Scientist: The target is a bacterial universal stress protein: MFKHILLPTDGTALSQSAIAKGIEFAKSIGARVTGLHVAPEFEPIAYDGLMPVDPITDEQFAEEVRARGMTYLAAIERAAQEAGVPCETVFTTGHHPFEVIIRTAQERGCDLIVMASHGRRGIASLLLGGETMRVLTHTKIPVLVFR

The starting binder is a nanobody, numbered sequentially like the target: DVQLVESGGGLVQAGGSLRLSCAASGFTFSKYWMYWGRQAPGKGREWVSGIDPTGGVTAYASSVKGRFTISRDNAKNTLYLQMNNLKPEDTALYYCVKPKRENEFTKGSNGRYDYWGQGTQVTVSS

A model of the two together, with the target as the first chain:
């Protein structure tokens, strides 16, 4: 039924757990997976009417964000390899991760998106995290939510 | 038009070294991740190594890690691959590859949505 599963990660333990279960599911049905990390877009910081002193500092911050994202995606790659599940990974940036998640699923031909119930920001009073809710309400691609 | 022109390939003995270059034009090179792919005779395309827009973040396929070094010179719009301790299984047509989007990087795919150059042949004899 499902042939290509998108596995978004925000680097949290909940997303990592959902990904592990998503890979196990992919193995059981012979599907392939795409791991996705959506990093925040890099924005300059204004200092009380002063211009930024060194644009290299902004580049160094972007490098750290990219390197951290590659670490998250490497974990997906390793888990998929250990399970014998074909895997690719995608790093990208965006202001609204749910839009990037949906766009990536469409462009890569994913027929299922696997998500955790919550992510980096969504712990307390919500039944579902904000990004998971936004994905569910903005696409017709099936979504599997692990709690 | 996006153009990617690879050079620096050739015939080399096992254990030898080569340095590949890719001259890029038709896009803002410094805003893109770039990567090298290769295709051995009778085999599919293989992702080899990638580098972020600044040159500070790199990634390698396990088969080449420790032997190959990717780099870039944004002032010259040029991507490089230094290949040391070459093995016969490194024999392939090597391609410079531009991702579809400037903020996006893909690893482990066959690169079907990316822009590929014409390739430069690397042949490693035993």
């Amino acid at each position: 039924m499902f042939k290509h599963i998108l596995l978004p990660t925000d680097g949290t333990a909940l997303s990592q757990s959902a990904i592990a279960k998503g890979i196990e599911f992919a193995k059981s049905i012979g599907a392939r997976v795409t791991g996705l990390h959506v990093a925040p877009e890099f924005e300059p910081i204004a200092y009380d009417g002063l211009m930024p002193v060194d644009p290299i500092t902004d580049e160094q911050f972007a490098e750290e964000v990219r390197a951290r994202g590659m670490t998250y995606l490497a974990a997906i790659e390793r888990a998929a390899q250990e399970a014998g599940v074909p895997c690719e990974t995608v790093f990208t940036t965006g202001h609204h991760p749910f839009e990037v998640i949906i766009r990536t699923a469409q462009e890569r031909g994913c027929d299922l998106i696997v998500m955790a119930s919550h992510g980096r920001r969504g712990i307390a009073s919500l039944l579902l995290g904000g990004e998971t809710m936004r994905v569910l309400t903005h696409t017709k691609i099936p979504v599997l939510v692990f709690r | 038009d996006v153009q990617l022109v690879e050079s620096g390939g050739g015939l080399v003995q096992a254990g030898g070294s080569l340095r590949l270059s890719c001259a890029a034009s038709g896009f803002t090179f410094s805003k893109y991740w770039m990567y090298w792919g290769r295709q051995a005779p009778g085999k599919g395309r293989e992702w080899v190594s990638g580098i972020d827009p600044t040159g500070g973040v790199t990634a390698y396929a396990s088969s080449v890690k420790g032997r190959f070094t990717i780099s870039r010179d944004n002032a010259k719009n040029t991507l490089y691959l230094q290949m040391n301790n070459l093995k016969p299984e490194d024999t392939a047509l090597y391609y410079c590859v531009k991702p579809k989007r400037e903020n996006e990087f893909t690893k482990g795919s066959n690169g079907r949505y990316d822009y590929w150059g014409q390739g430069t042949q690397v042949t490693v004899s035993s």

How does it sit?

Colleague: CDR3 runs along a target strand, pairing backbones with target Thr89 and Phe91 and forming salt bridges to surrounding helices. CDR1 and CDR2 meet the target helix bearing Glu63, Arg66 and Met70. All structures here are computed, and binding effects are judged by how a model scores the interface, without measurement.

Scientist: Round one puts aspartate in place of Glu104 and histidine in place of Phe105, in CDR3. The glutamate bridges target Arg103 and Arg108; the phenylalanine rests on target Met70.

Colleague: The pair scores far below the start, with no reliable pose. Shorter reach to the arginines or a more polar ring could be responsible.

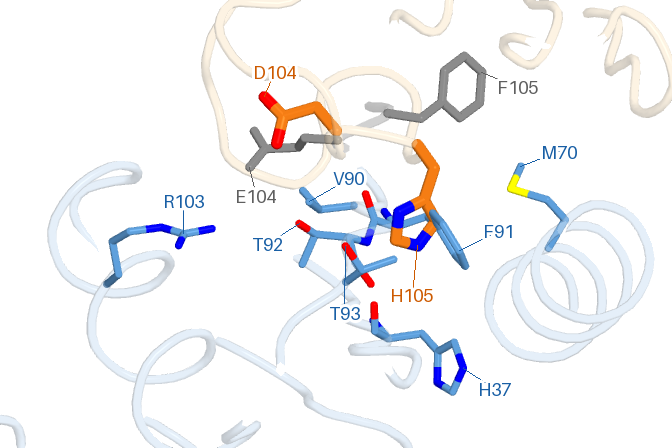
Histidine in place of Phe105 and aspartate in place of Glu104, overlaid on the earlier pose near target Met70, Phe91 and Arg103, with old side chains gray, new ones orange and target residues blue. These views use one predicted model apiece and draw its polar contacts as dashes; some don't hold up in repeat predictions, and the text doesn't count them.

Scientist: What about alanine in place of both Pro53 and Val57, in CDR2? The proline touches target Arg66, the valine target Glu63 and Ala67.

Colleague: That ranks lower. Neither alanine makes firm contact, and the binder's Trp33 and Asp52 stop packing against target Arg66. Smaller side chains probably loosen this patch.

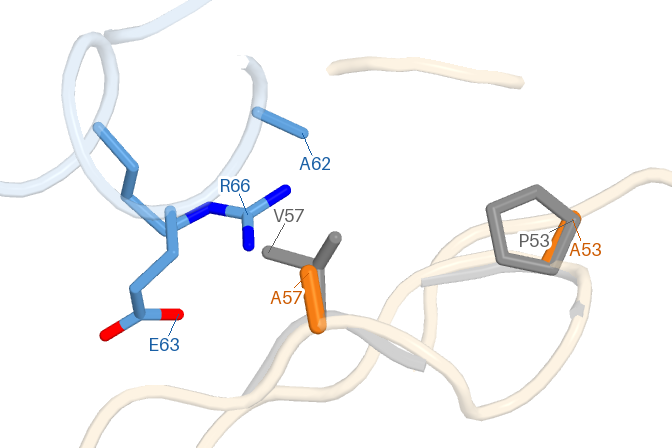
Alanine in place of Pro53 and Val57 near target Glu63 and Arg66, with the old binder overlaid on the new pose.

Scientist: And glutamate in place of Arg101, with methionine in place of Tyr113? The arginine forms a salt bridge with target Glu107, which the tyrosine grazes.

Colleague: They are predicted to be very damaging, and the pose becomes uncertain. Facing target Glu107 with another acid is a plausible cause, though methionine may contribute.

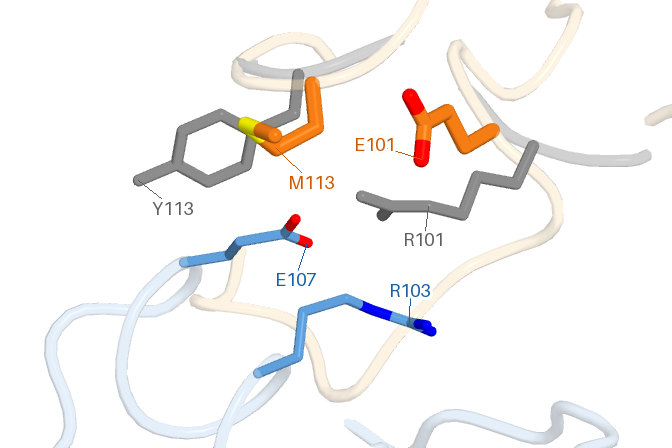
Glutamate in place of Arg101 and methionine in place of Tyr113, overlaid on the earlier pose near target Arg103 and Glu107.

Scientist: Next is serine in place of both Asp52 and Gly56. The aspartate pairs with target Arg66; the glycine skims target Glu63.

Colleague: This is inferior by the score. Ser56 hydrogen-bonds to target Glu63, but the salt bridge disappears and the binder's Trp33 leaves target Phe91. The new bond apparently cannot compensate.

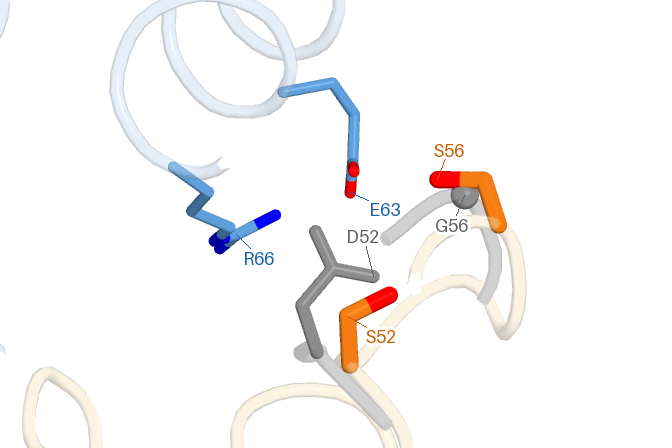
Serine in place of Asp52 and Gly56, with target Glu63 and Arg66.

Scientist: Consider glutamine in place of Glu104 and tryptophan in place of Lys107. That glutamate holds the two target arginines, and the lysine pairs with target Glu77.

Colleague: The variant ranks much lower. Tryptophan keeps the backbone bond to target Thr89, but both positions lose their salt bridges, the pose shifts, and the binder's Lys100 parts from target Glu107. Charge pairing seems to position this loop.

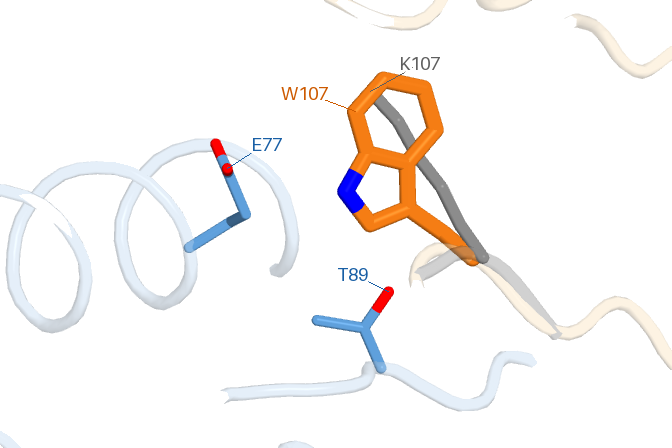
Tryptophan in place of Lys107, with target Glu77 and Thr89.

Scientist: How about isoleucine in place of Pro53, which lies against target Arg66, and asparagine in place of Glu104, the arginines' partner?

Colleague: They are predicted to impair binding severely, leaving no trustworthy pose. Every replacement of Glu104 so far accompanies a large drop, suggesting that length and charge both matter, although none comes alone.

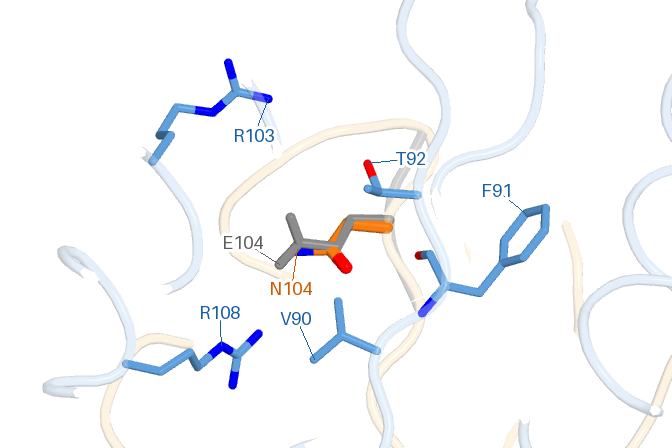
Asparagine in place of Glu104, with target Val90, Thr92, Arg103 and Arg108.

Scientist: Now aspartate in place of Asn103 and threonine in place of Ser109. The asparagine hydrogen-bonds to target Thr92 and Thr93; the serine touches target Glu88.

Colleague: Both together are predicted to be tolerated, with little change, so the start remains the running best. Aspartate still bonds to both threonines but sits near target Glu41, while Thr109 bonds to target Glu88. Repulsion and gain may cancel.

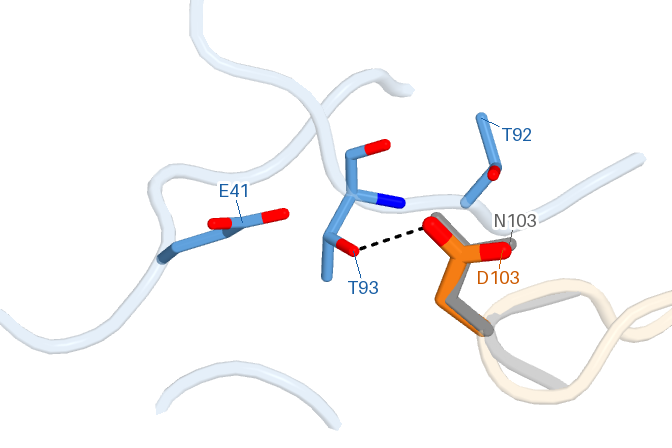
Aspartate in place of Asn103, with target Glu41, Thr92 and Thr93.

Scientist: Then arginine in place of Lys107, the partner of target Glu77, and glutamate in place of Gly108, which brushes target Cys87 and Glu88?

Colleague: These score below the running best. Arginine preserves the salt bridge, but the new glutamate presses against target Glu88, displacing the contact made by binder Ser109, and binder Lys100 loses its bridge. Adjacent acids may be the problem.

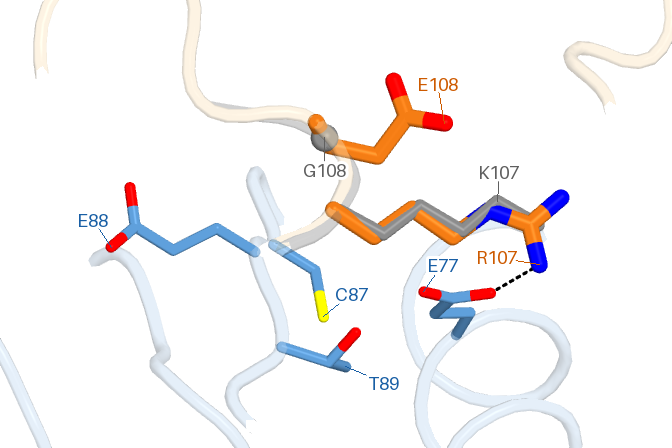
Arginine in place of Lys107 and glutamate in place of Gly108, with target Glu77, Glu88 and Thr89.

Scientist: Round nine has arginine in place of Asn103, by target Thr92 and Thr93, and leucine in place of Phe105, on target Met70.

Colleague: This is superior by the score and becomes the running best. Leucine keeps the packing and the backbone bond to target Phe91, while arginine makes little contact. Binder Thr54 gains a hydrogen bond to target Arg66, and binder Glu104 one to target Thr92. A smaller hydrophobic residue may seat the loop better, though neither mutation is isolated.

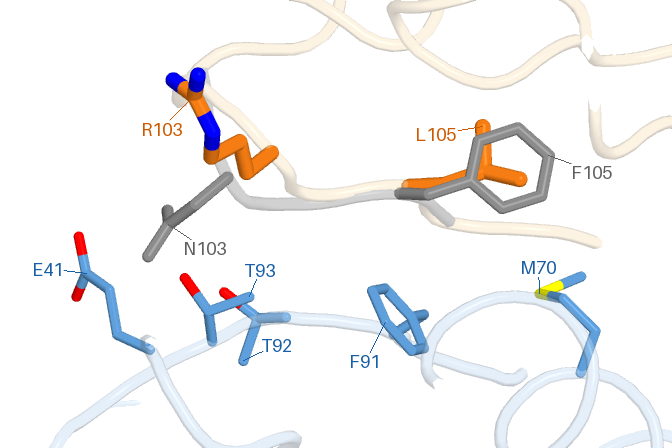
Leucine in place of Phe105 and arginine in place of Asn103, with target Glu41, Met70, Phe91 and Thr93.

Scientist: On that design, what of glutamine in place of Pro53, against target Arg66, and asparagine in place of Arg103, which only grazes the target strand?

Colleague: They are predicted to improve binding, so the running best now carries Gln53 and Leu105, with Asn103 restored. Glutamine packs against target Arg66 and hydrogen-bonds to it, as binder Thr54 ceases to. Asparagine rests on target Thr93, and binder Leu105 leaves target Met70. An amide plausibly suits the arginine, but either mutation could help.

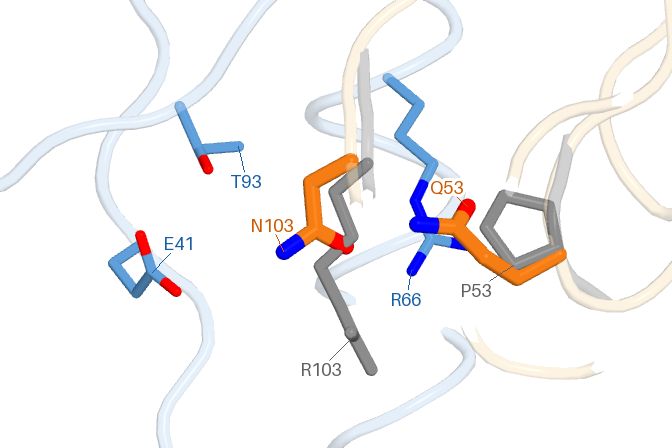
Asparagine in place of Arg103 and glutamine in place of Pro53, with target Glu41, Arg66 and Thr93.

Scientist: And glycine in place of Asn103, with proline in place of Ser109? The old residues touch target Thr93 and Glu88, respectively.

Colleague: The variant ranks about level and is not carried forward. Both contacts fade, while binder Leu105 regains target Met70. Neither old side chain looks essential.

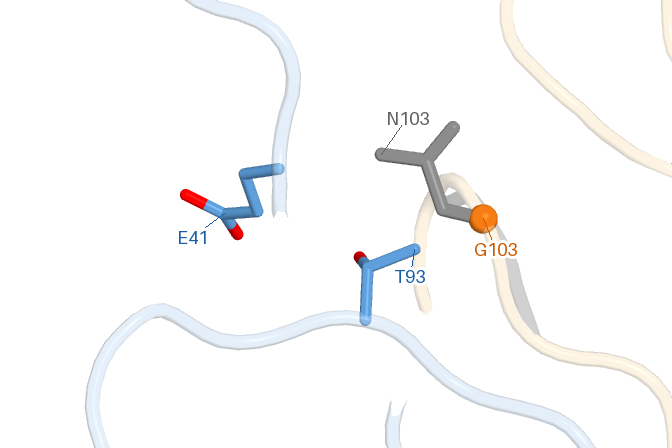
Glycine in place of Asn103, with target Glu41 and Thr93.

Scientist: Next, isoleucine in place of Thr54 and lysine in place of Tyr113. The threonine hydrogen-bonds to target Glu63; the tyrosine now leans on target Arg108.

Colleague: That is far inferior by the score, with no dependable pose. Isoleucine lacks the hydroxyl, and lysine would bring positive charge toward an arginine; either could explain it.

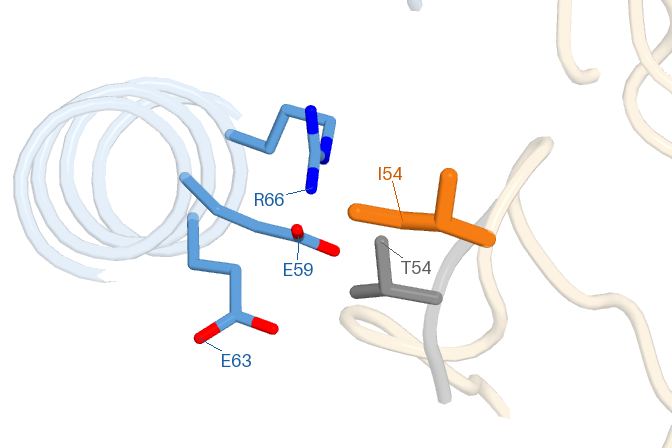
Isoleucine in place of Thr54, with target Glu59, Glu63 and Arg66.

Scientist: What about histidine in place of Asn103, on target Thr93, and serine in place of Leu105, whose backbone pairs with target Phe91?

Colleague: The result falls far below the running best in score. Both contacts survive, but binder Thr106 loses hold of target Arg108. Perhaps serine is too small and polar to support the loop.

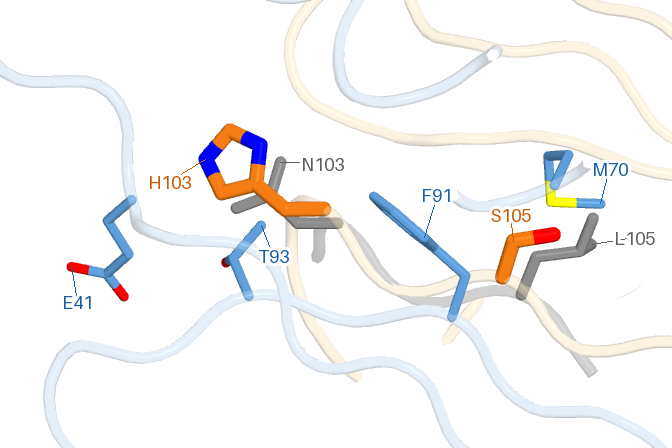
Serine in place of Leu105 and histidine in place of Asn103, with target Met70, Phe91 and Thr93.

Scientist: And alanine in place of Val57, with tyrosine in place of Ser109? The valine covers target Glu63, Arg66 and Ala67; the serine meets target Glu88.

Colleague: The combination is predicted to be highly damaging, and no clear pose emerges. Both variants with Ala57 drop, suggesting valine's bulk matters, though tyrosine could also crowd the interface.

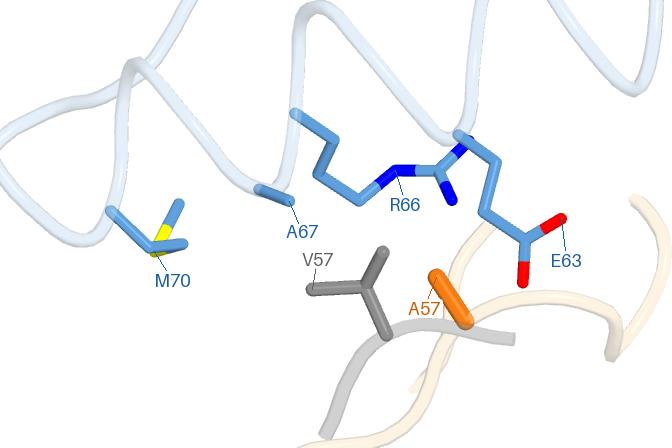
Alanine in place of Val57, with target Glu63, Arg66, Ala67 and Met70.

Scientist: How does glycine in place of Asn103 fare with phenylalanine in place of Leu105? The old residues contact target Thr93 and Phe91, respectively.

Colleague: It ranks far lower. Phenylalanine reaches target Met70, but binder Glu104 loses its bonds to target Thr92 and Arg103. Since Gly103 is tolerated in round eleven, the ring may be unsettling its neighbor, at least in this combination.

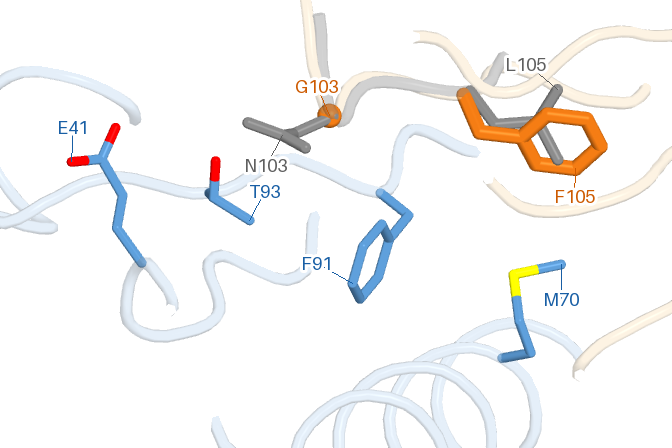
Phenylalanine in place of Leu105 and glycine in place of Asn103, with target Met70, Phe91 and Thr93.

Scientist: Which design is best overall?

Colleague: The one from round ten, with glutamine in place of Pro53 and leucine in place of Phe105. It scores far above the start, with a confidently predicted interface.

Its sequence is: DVQLVESGGGLVQAGGSLRLSCAASGFTFSKYWMYWGRQAPGKGREWVSGIDQTGGVTAYASSVKGRFTISRDNAKNTLYLQMNNLKPEDTALYYCVKPKRENELTKGSNGRYDYWGQGTQVTVSS

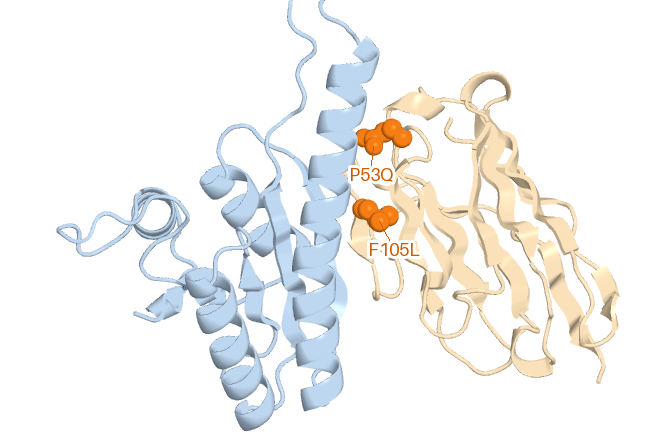
The final complex, with the target pale blue, the binder pale orange and side chains differing from the start as orange spheres.

Scientist: So what does this target want?

Colleague: The predictions favor a CDR3 backbone paired with the target strand and flanked by matching charges: binder Glu104 for target Arg103 and Arg108, binder Lys100 and Arg101 for target Glu107, and binder Lys107 for target Glu77. Leucine appears best at binder position 105, while 103 is more forgiving. Around target Glu63 and Arg66, they favor the binder's acidic Asp52, hydrogen-bonding Gln53 and Thr54, and packing from Trp33 and Val57.

Because the mutations come in pairs, individual roles remain inferences. Still, the predictions argue against shortening or neutralizing binder Glu104, removing salt bridges, placing acids beside target Glu88 or Glu107, shrinking binder Val57, or making binder position 105 polar.